The target was phosphoribosylpyrophosphate synthetase from Fulvivirga.

Target sequence: MSKHDLHTVVEVLNTLKKEGFKDDFEFSNHSLKRVGQSKPYKVSEVEVVDEFRFEGETNPSDSSILYALKTEDGKKGTLIDSYGPQSNVELQNFIKEAS

Starting minibinder: GLERAIDAFLRLVEELGEPEIIADVREIVEEARRARTAAEVNDAIGRRVHQLVVIIAAQAGGRGERELYEARRELHREFLARARRHEEEARRRQ

A model of the two together, with the target as the first chain:
């Protein structure tokens, strides 16, 4: 079954965790980092493995985009961001360059 | 009001989340209390807290997901209303 056949961000996240994508990433202060850590990753250190988009069922402000990532230091995990009017252009550029 | 929305949201986060992510959520909510513009609120609550809510919901196996989204939306609305008041006050001083 393809992960793109799953319907919710929770279902996809849990499937990715079973496949070893266990780290949580965030994009803050102009850089990609693991949640709770300050070490930044350069674009050249990041591989985007997959991308998933989820529409909010009752409200567009609940929409999400999920990236599955691998990093040069051997971490595998996910990055979640908002999708739509609250999206982060700087993150989108980072992802585009790392793809 | 805002304080009621904060209390309701953090109660859900504390029920469903793990300690480190609860601490991260609380820190961002405190940052949002200092926000004076809609843009700052949208970044803190609409983007950064949204990410953590999704992670919490996934860690809880989907339990509480709808309630977390609803509470985050109400929190977001309340913070925006306050930011709007700050912007009005700043304009009147000009």
């Amino acid at each position: 079954m393809s992960k793109h056949d799953l319907h919710t961000v929770v279902e996809v996240l849990n499937t990715l965790k079973k496949e070893g994508f266990k780290d949580d990433f965030e994009f803050s202060n102009h850089s990609l980092k693991r949640v709770g850590q300050s070490k930044p990753y350069k674009v050249s250190e990041v591989e985007v493995v997959d991308e998933f988009r989820f529409e909010g069922e009752t409200n567009p402000s609940d929409s999400s985009i999920l990236y599955a990532l691998k990093t040069e230091d051997g971490k595998k995990g996910t990055l979640i961001d908002s999708y739509g009017p609250q999206s982060n252009v700087e993150l989108q550029n980072f992802i585009k360059e790392a793809s | 009001g805002l304080e009621r929305a904060i209390d309701a949201f953090l109660r859900l986060v504390e029920e469903l989340g793990e300690p480190e992510i609860i601490a991260d959520v609380r820190e961002i909510v405190e940052e949002a209390r200092r926000a004076r513009t809609a843009a700052e609120v949208n970044d803190a609550i609409g983007r950064r807290v949204h990410q953590l809510v999704v992670i919490i919901a996934a860690q809880a196996g989907g339990r509480g997901e709808r309630e977390l989204y609803e509470a985050r939306r109400e929190l977001h609305r309340e913070f925006l209303a306050r930011a709007r008041r700050h912007e009005e006050e700043a304009r009147r001083r000009q």

All structures and outcomes described here were predicted computationally, and none was tested experimentally.

Round 1 made the substitution G62A in a binder loop, where Gly62 had just grazed the target's Val10. The variant came out behind the starting design in the prediction and could not be placed reliably on the target. The loop may have needed a backbone shape that glycine adopts more easily than other residues.

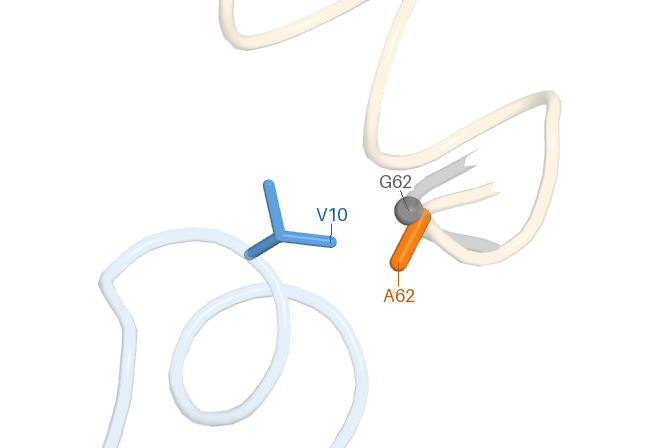
G62A is shown near target Val10, with the old residue in gray, the new one in orange and the target in blue. Dashes in these pictures mark polar contacts in a single prediction; the text counts only contacts that most of the models share.

Round 2 tried I55K on the binder's helix 3, where Ile55 had rested against target Asp24. The substitution was predicted to be deleterious, and no dependable binding mode emerged. Although lysine could in principle pair with aspartate, the packing of a branched, nonpolar side chain perhaps mattered more.

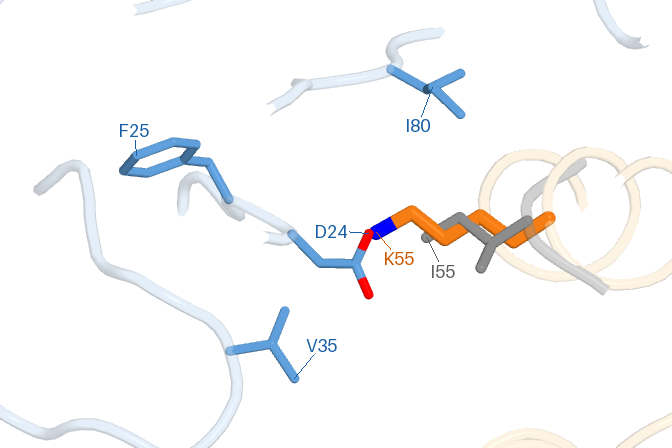
I55K is shown with target Asp24, Phe25, Val35 and Ile80.

In round 3, A58L enlarged a helix 3 alanine that had sat against target Val10 and Leu13. This design was far less likely to bind, by the model, and its position on the target was uncertain. Leucine matched the hydrophobic character of the patch, so the likely problem was a lack of room.

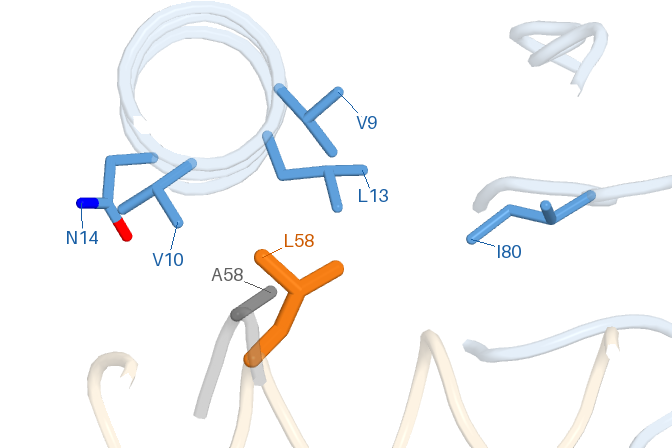
A58L is shown with target Val9, Val10, Leu13, Asn14 and Ile80.

Round 4 introduced R73K on helix 4, where Arg73 had lain against target Asn59 and Asp62 and formed a salt bridge with the latter. The variant was inferior by the score and gave no trustworthy complex. Since lysine kept the positive charge, the reach or flat, hydrogen-bonding tip of arginine probably counted too.

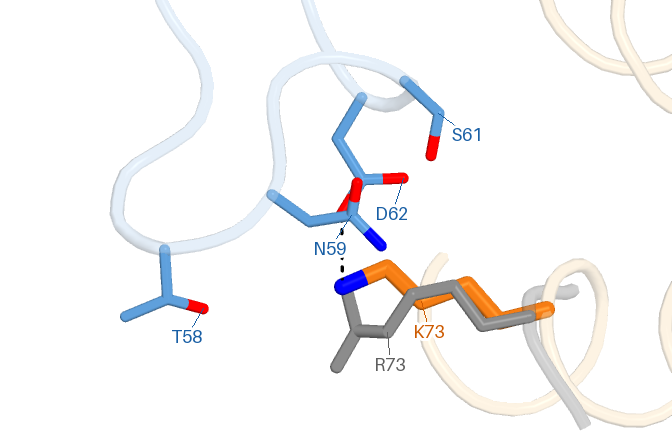
R73K appears beside target Thr58, Asn59, Ser61 and Asp62.

Round 5 returned with G62L to the loop glycine that brushed target Val10. It came out behind in the prediction, without a reliable placement. As with alanine, any hydrophobic contact on offer apparently failed to make up for losing glycine.

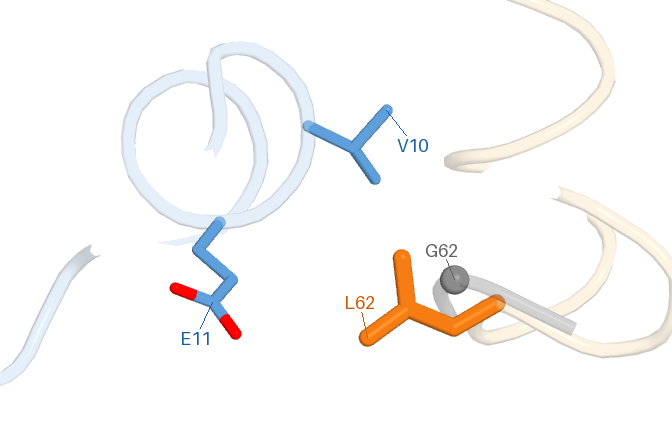
G62L appears beside target Val10 and Glu11.

In round 6, A58Y put an aromatic ring where the binder's alanine had met target Val10 and Leu13. The change was predicted to be deleterious, and the binding geometry was left in doubt. Together with the leucine result, this suggested a space suited to a small side chain.

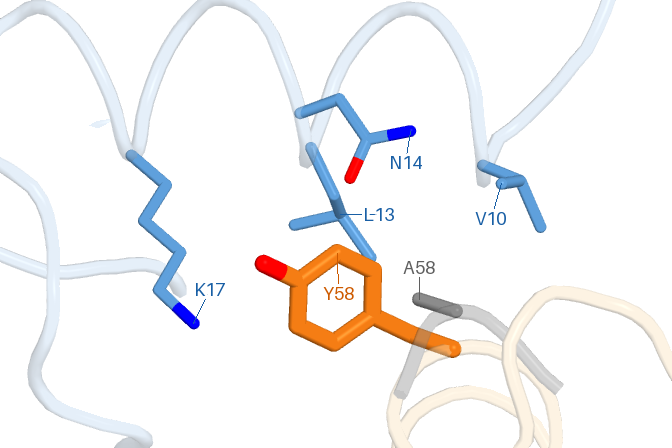
A58Y is drawn with target Val10, Leu13, Asn14 and Lys17.

Round 7 tested A57K at the neighboring helix 3 position, which had made only glancing contact with target Val10. By the model, the variant was less likely to bind. No arrangement was credible enough to show new contacts, but a long, charged side chain may have been a poor neighbor for the valine.

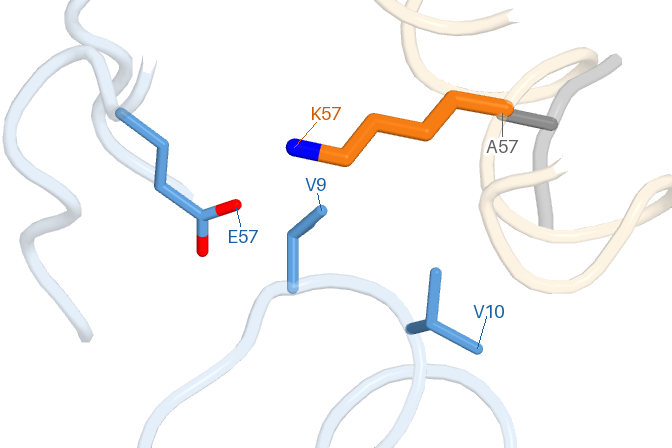
A57K is drawn with target Val9, Val10 and Glu57.

Round 8 made R72Y on helix 4, where Arg72 had hydrogen-bonded to the backbone of target Ser61 and formed a salt bridge with target Asp62. The result was inferior by the score, so the starting design remained the current lead. The variant had no well-defined placement, plausibly because neutral tyrosine could not replace the charge pairing.

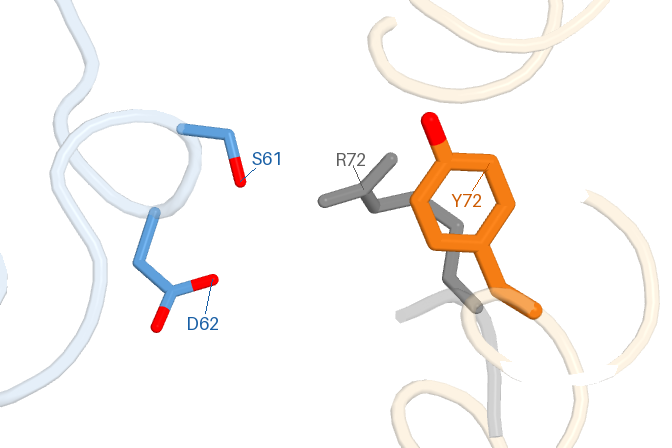
R72Y is shown next to target Ser61 and Asp62.

In round 9, Q51A shortened a helix 3 glutamine that had hydrogen-bonded to the backbone of target Phe25 and leaned on target Glu26 and Ile80. The design came out far ahead in the prediction and became the current lead. Ala51 retained only the Ile80 contact, while new hydrogen bonds joined binder Asp43 to target Asn88 and binder Arg72 to target Ser61. Removing a bulkier polar group beside the isoleucine may have let the helix settle better, outweighing the lost hydrogen bond.

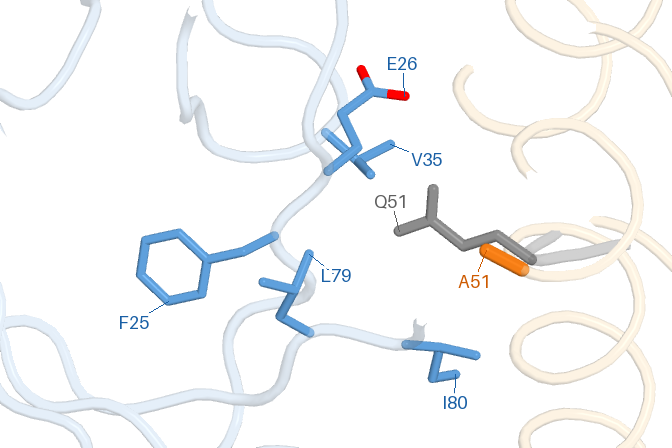
Q51A is shown with target Phe25, Glu26, Val35, Leu79 and Ile80.

With Q51A carried forward, round 10 added E20R on helix 2, where Glu20 had lightly touched target Val35 and Gly36. The charge reversal was predicted to be strongly deleterious. Arg20 merely grazed Val35 and found no acidic partner. Binder Arg47 gained contact with target Asp81, but binder Asn42 and Arg47 left target Gln86, and the bond from binder Asp43 to target Asn88 disappeared. The arginine seemingly unsettled the interface without adding anything locally.

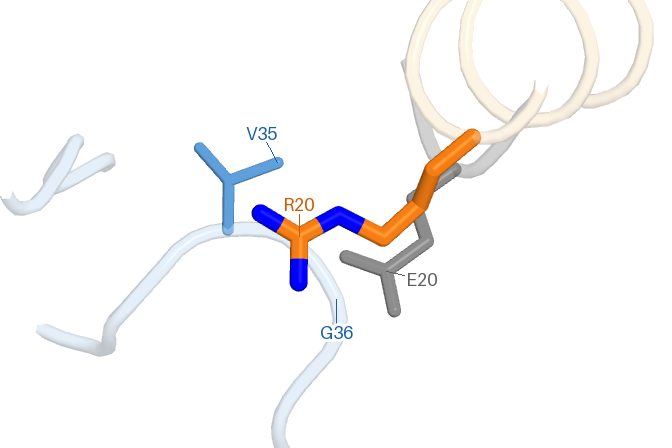
E20R is shown near target Val35 and Gly36.

Round 11 tried H50F on helix 3, where His50 had pressed against target Asp62 and hydrogen-bonded to target Ser64 and the backbone of Ser63. The variant was inferior to the current lead by the score. Phe50 touched target Asp62, Ser63, Ser64, Asp81 and Ser82, but the histidine's hydrogen bonds were gone, as were those gained in round 9. This polar patch apparently valued hydrogen bonding over broader packing.

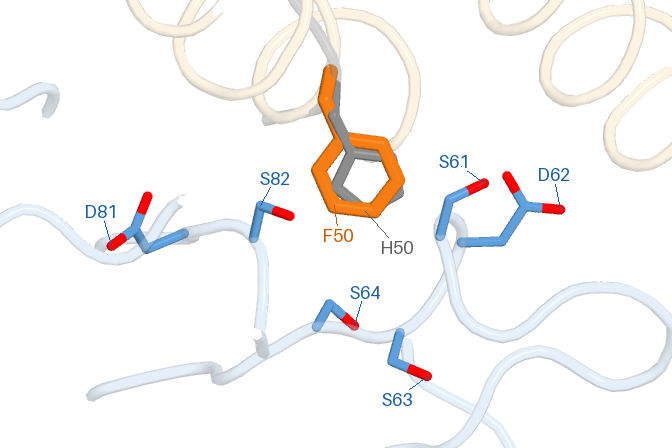
H50F is drawn among target Ser61, Asp62, Ser63, Ser64, Asp81 and Ser82.

In round 12, A38L changed a helix 3 alanine that had no consistent contact with the target. The design fell far behind in the prediction. Leu38 made no lasting contact either. Elsewhere, binder Arg47 gained a salt bridge to target Asp81, binder His50 reached target Ser82, and binder Asp43 lost its bond to target Asn88. These shifts did not explain so large a drop.

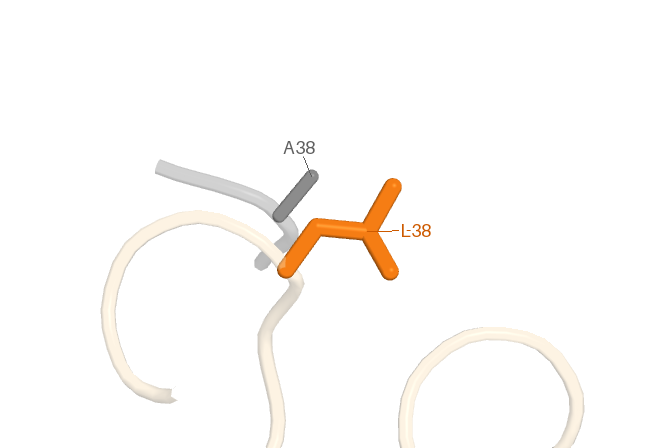
A38L is shown with no target residue close enough to draw.

Round 13 made R73Q, replacing the helix 4 arginine that touched target Asn59 and paired with target Asp62. The variant was much less likely to bind, by the model. Gln73 offered Asp62 a hydrogen bond in place of the salt bridge. Binder Arg47 picked up target Asp81, but hydrogen bonds from binder His50 to target Ser63 and from the binder's Ala58 backbone to target Asn14 were lost. Taken with R73K, this suggested that the position needed both the charge and the shape of arginine.

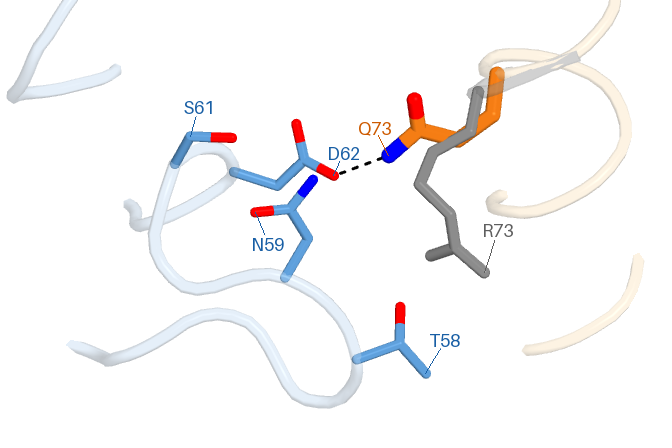
R73Q appears with target Thr58, Asn59, Ser61 and Asp62.

In round 14, Y69A removed a helix 4 ring that had rested on target Asp62. The design was far inferior by the score. Ala69 scarcely reached the aspartate, and other contacts lapsed, including the bond from binder His50 to the backbone of target Ser63. The tyrosine may have braced the target's surface around Asp62 for the binder's polar side chains.

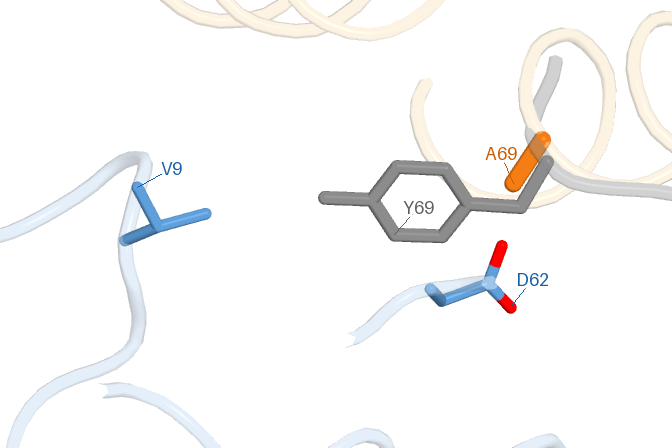
Y69A appears with target Val9 and Asp62.

Round 15 tested A44L on helix 3, where Ala44 had made no persistent target contact. The substitution was predicted to be deleterious. Leu44 also found no steady partner, and binder Arg47 lost its hydrogen bond to the backbone of target Phe27. The bonds gained in round 9 went too, so the added bulk possibly acted indirectly, by displacing neighboring side chains.

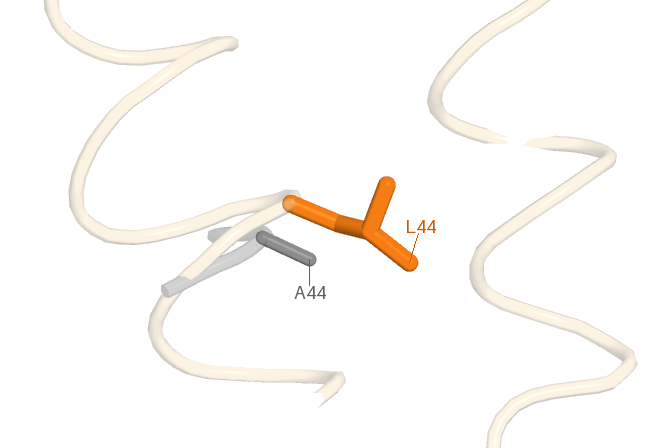
A44L is shown without target residues, none being near enough to include.

Round 16 placed a small polar residue in the binder loop with G62S, where glycine had skimmed target Val10. It came out far behind in the prediction. Ser62 touched Val10 just as faintly, so the contacts offered no explanation. With alanine, leucine and serine all disfavored, a backbone preference for glycine was the simplest inference.

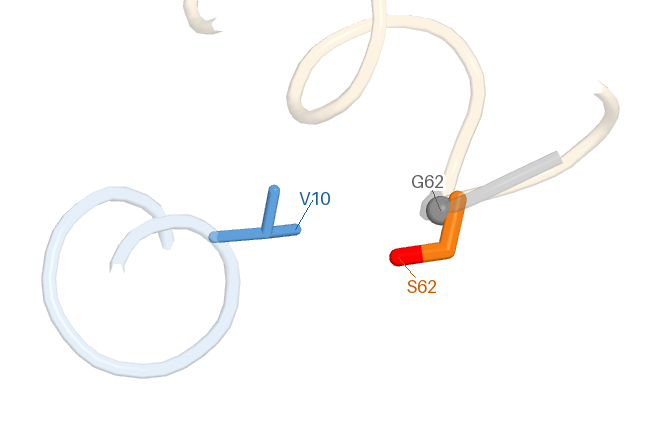
G62S is drawn beside target Val10.

In round 17, D24R reversed a charge on helix 2, where the binder's Asp24 had sat close to the similarly negative target Glu26. The substitution was predicted to be beneficial, and the variant became the current lead. Arg24 formed a salt bridge with Glu26, lay against it and target Val35, and hydrogen-bonded to target Ser28. Binder Glu20 also settled onto Val35, and binder Arg47 traded target Gln86 for a salt bridge with target Asp81. Turning repulsion into attraction was the likely source of the gain. The bond from binder Asp43 to target Asn88 vanished here as well, so its loss alone was unlikely to explain the earlier setbacks.

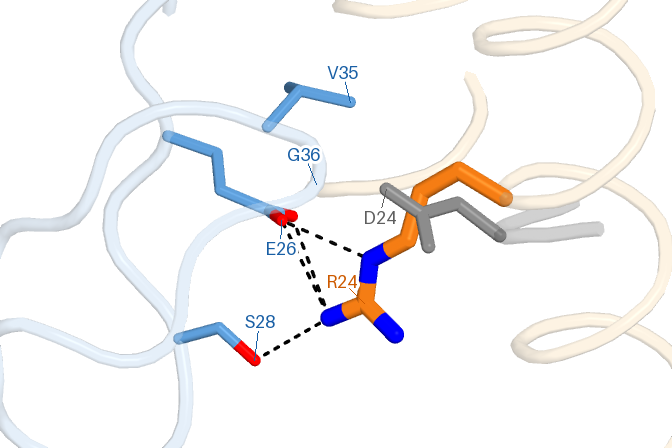
D24R is drawn with target Glu26, Ser28, Val35 and Gly36.

The best design overall combined Q51A and D24R. It came out far ahead of the start in the prediction, with a confidently modelled interface.

Final minibinder: GLERAIDAFLRLVEELGEPEIIARVREIVEEARRARTAAEVNDAIGRRVHALVVIIAAQAGGRGERELYEARRELHREFLARARRHEEEARRRQ

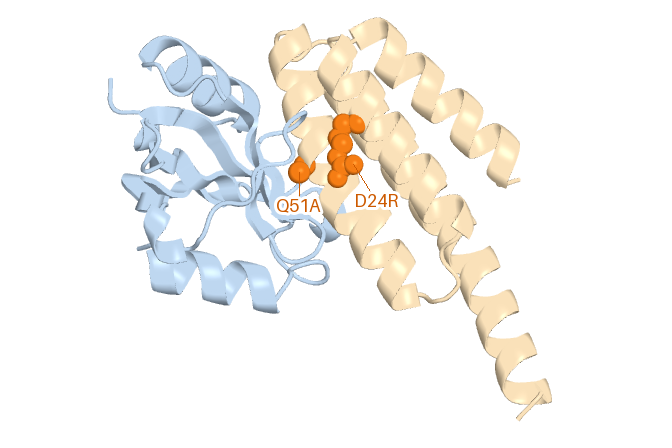
The whole final complex is shown with the target in pale blue, the binder in pale orange and the side chains that differ from the start as orange spheres.

The predictions favored a compact, nonpolar face on binder helix 3: Ala51 against target Ile80, Val54 (never varied) against target Val9 and Ile80, and Ala58 against target Val10 and Leu13, with Ile55 retained alongside. They favored arginine opposite the target's acids, with binder Arg24 meeting Glu26, binder Arg72 and Arg73 meeting Asp62, and the unvaried binder Arg47 meeting Asp81. Around target Asp62, Ser63 and Ser64, they also preferred the ring of binder Tyr69 and the hydrogen bonds of binder His50. The binder changes they disfavored were bulk at position 58, lysine at 55 or 57, arginine at 20, leucine at 38 or 44, and every tested replacement of Gly62, Arg72 or Arg73.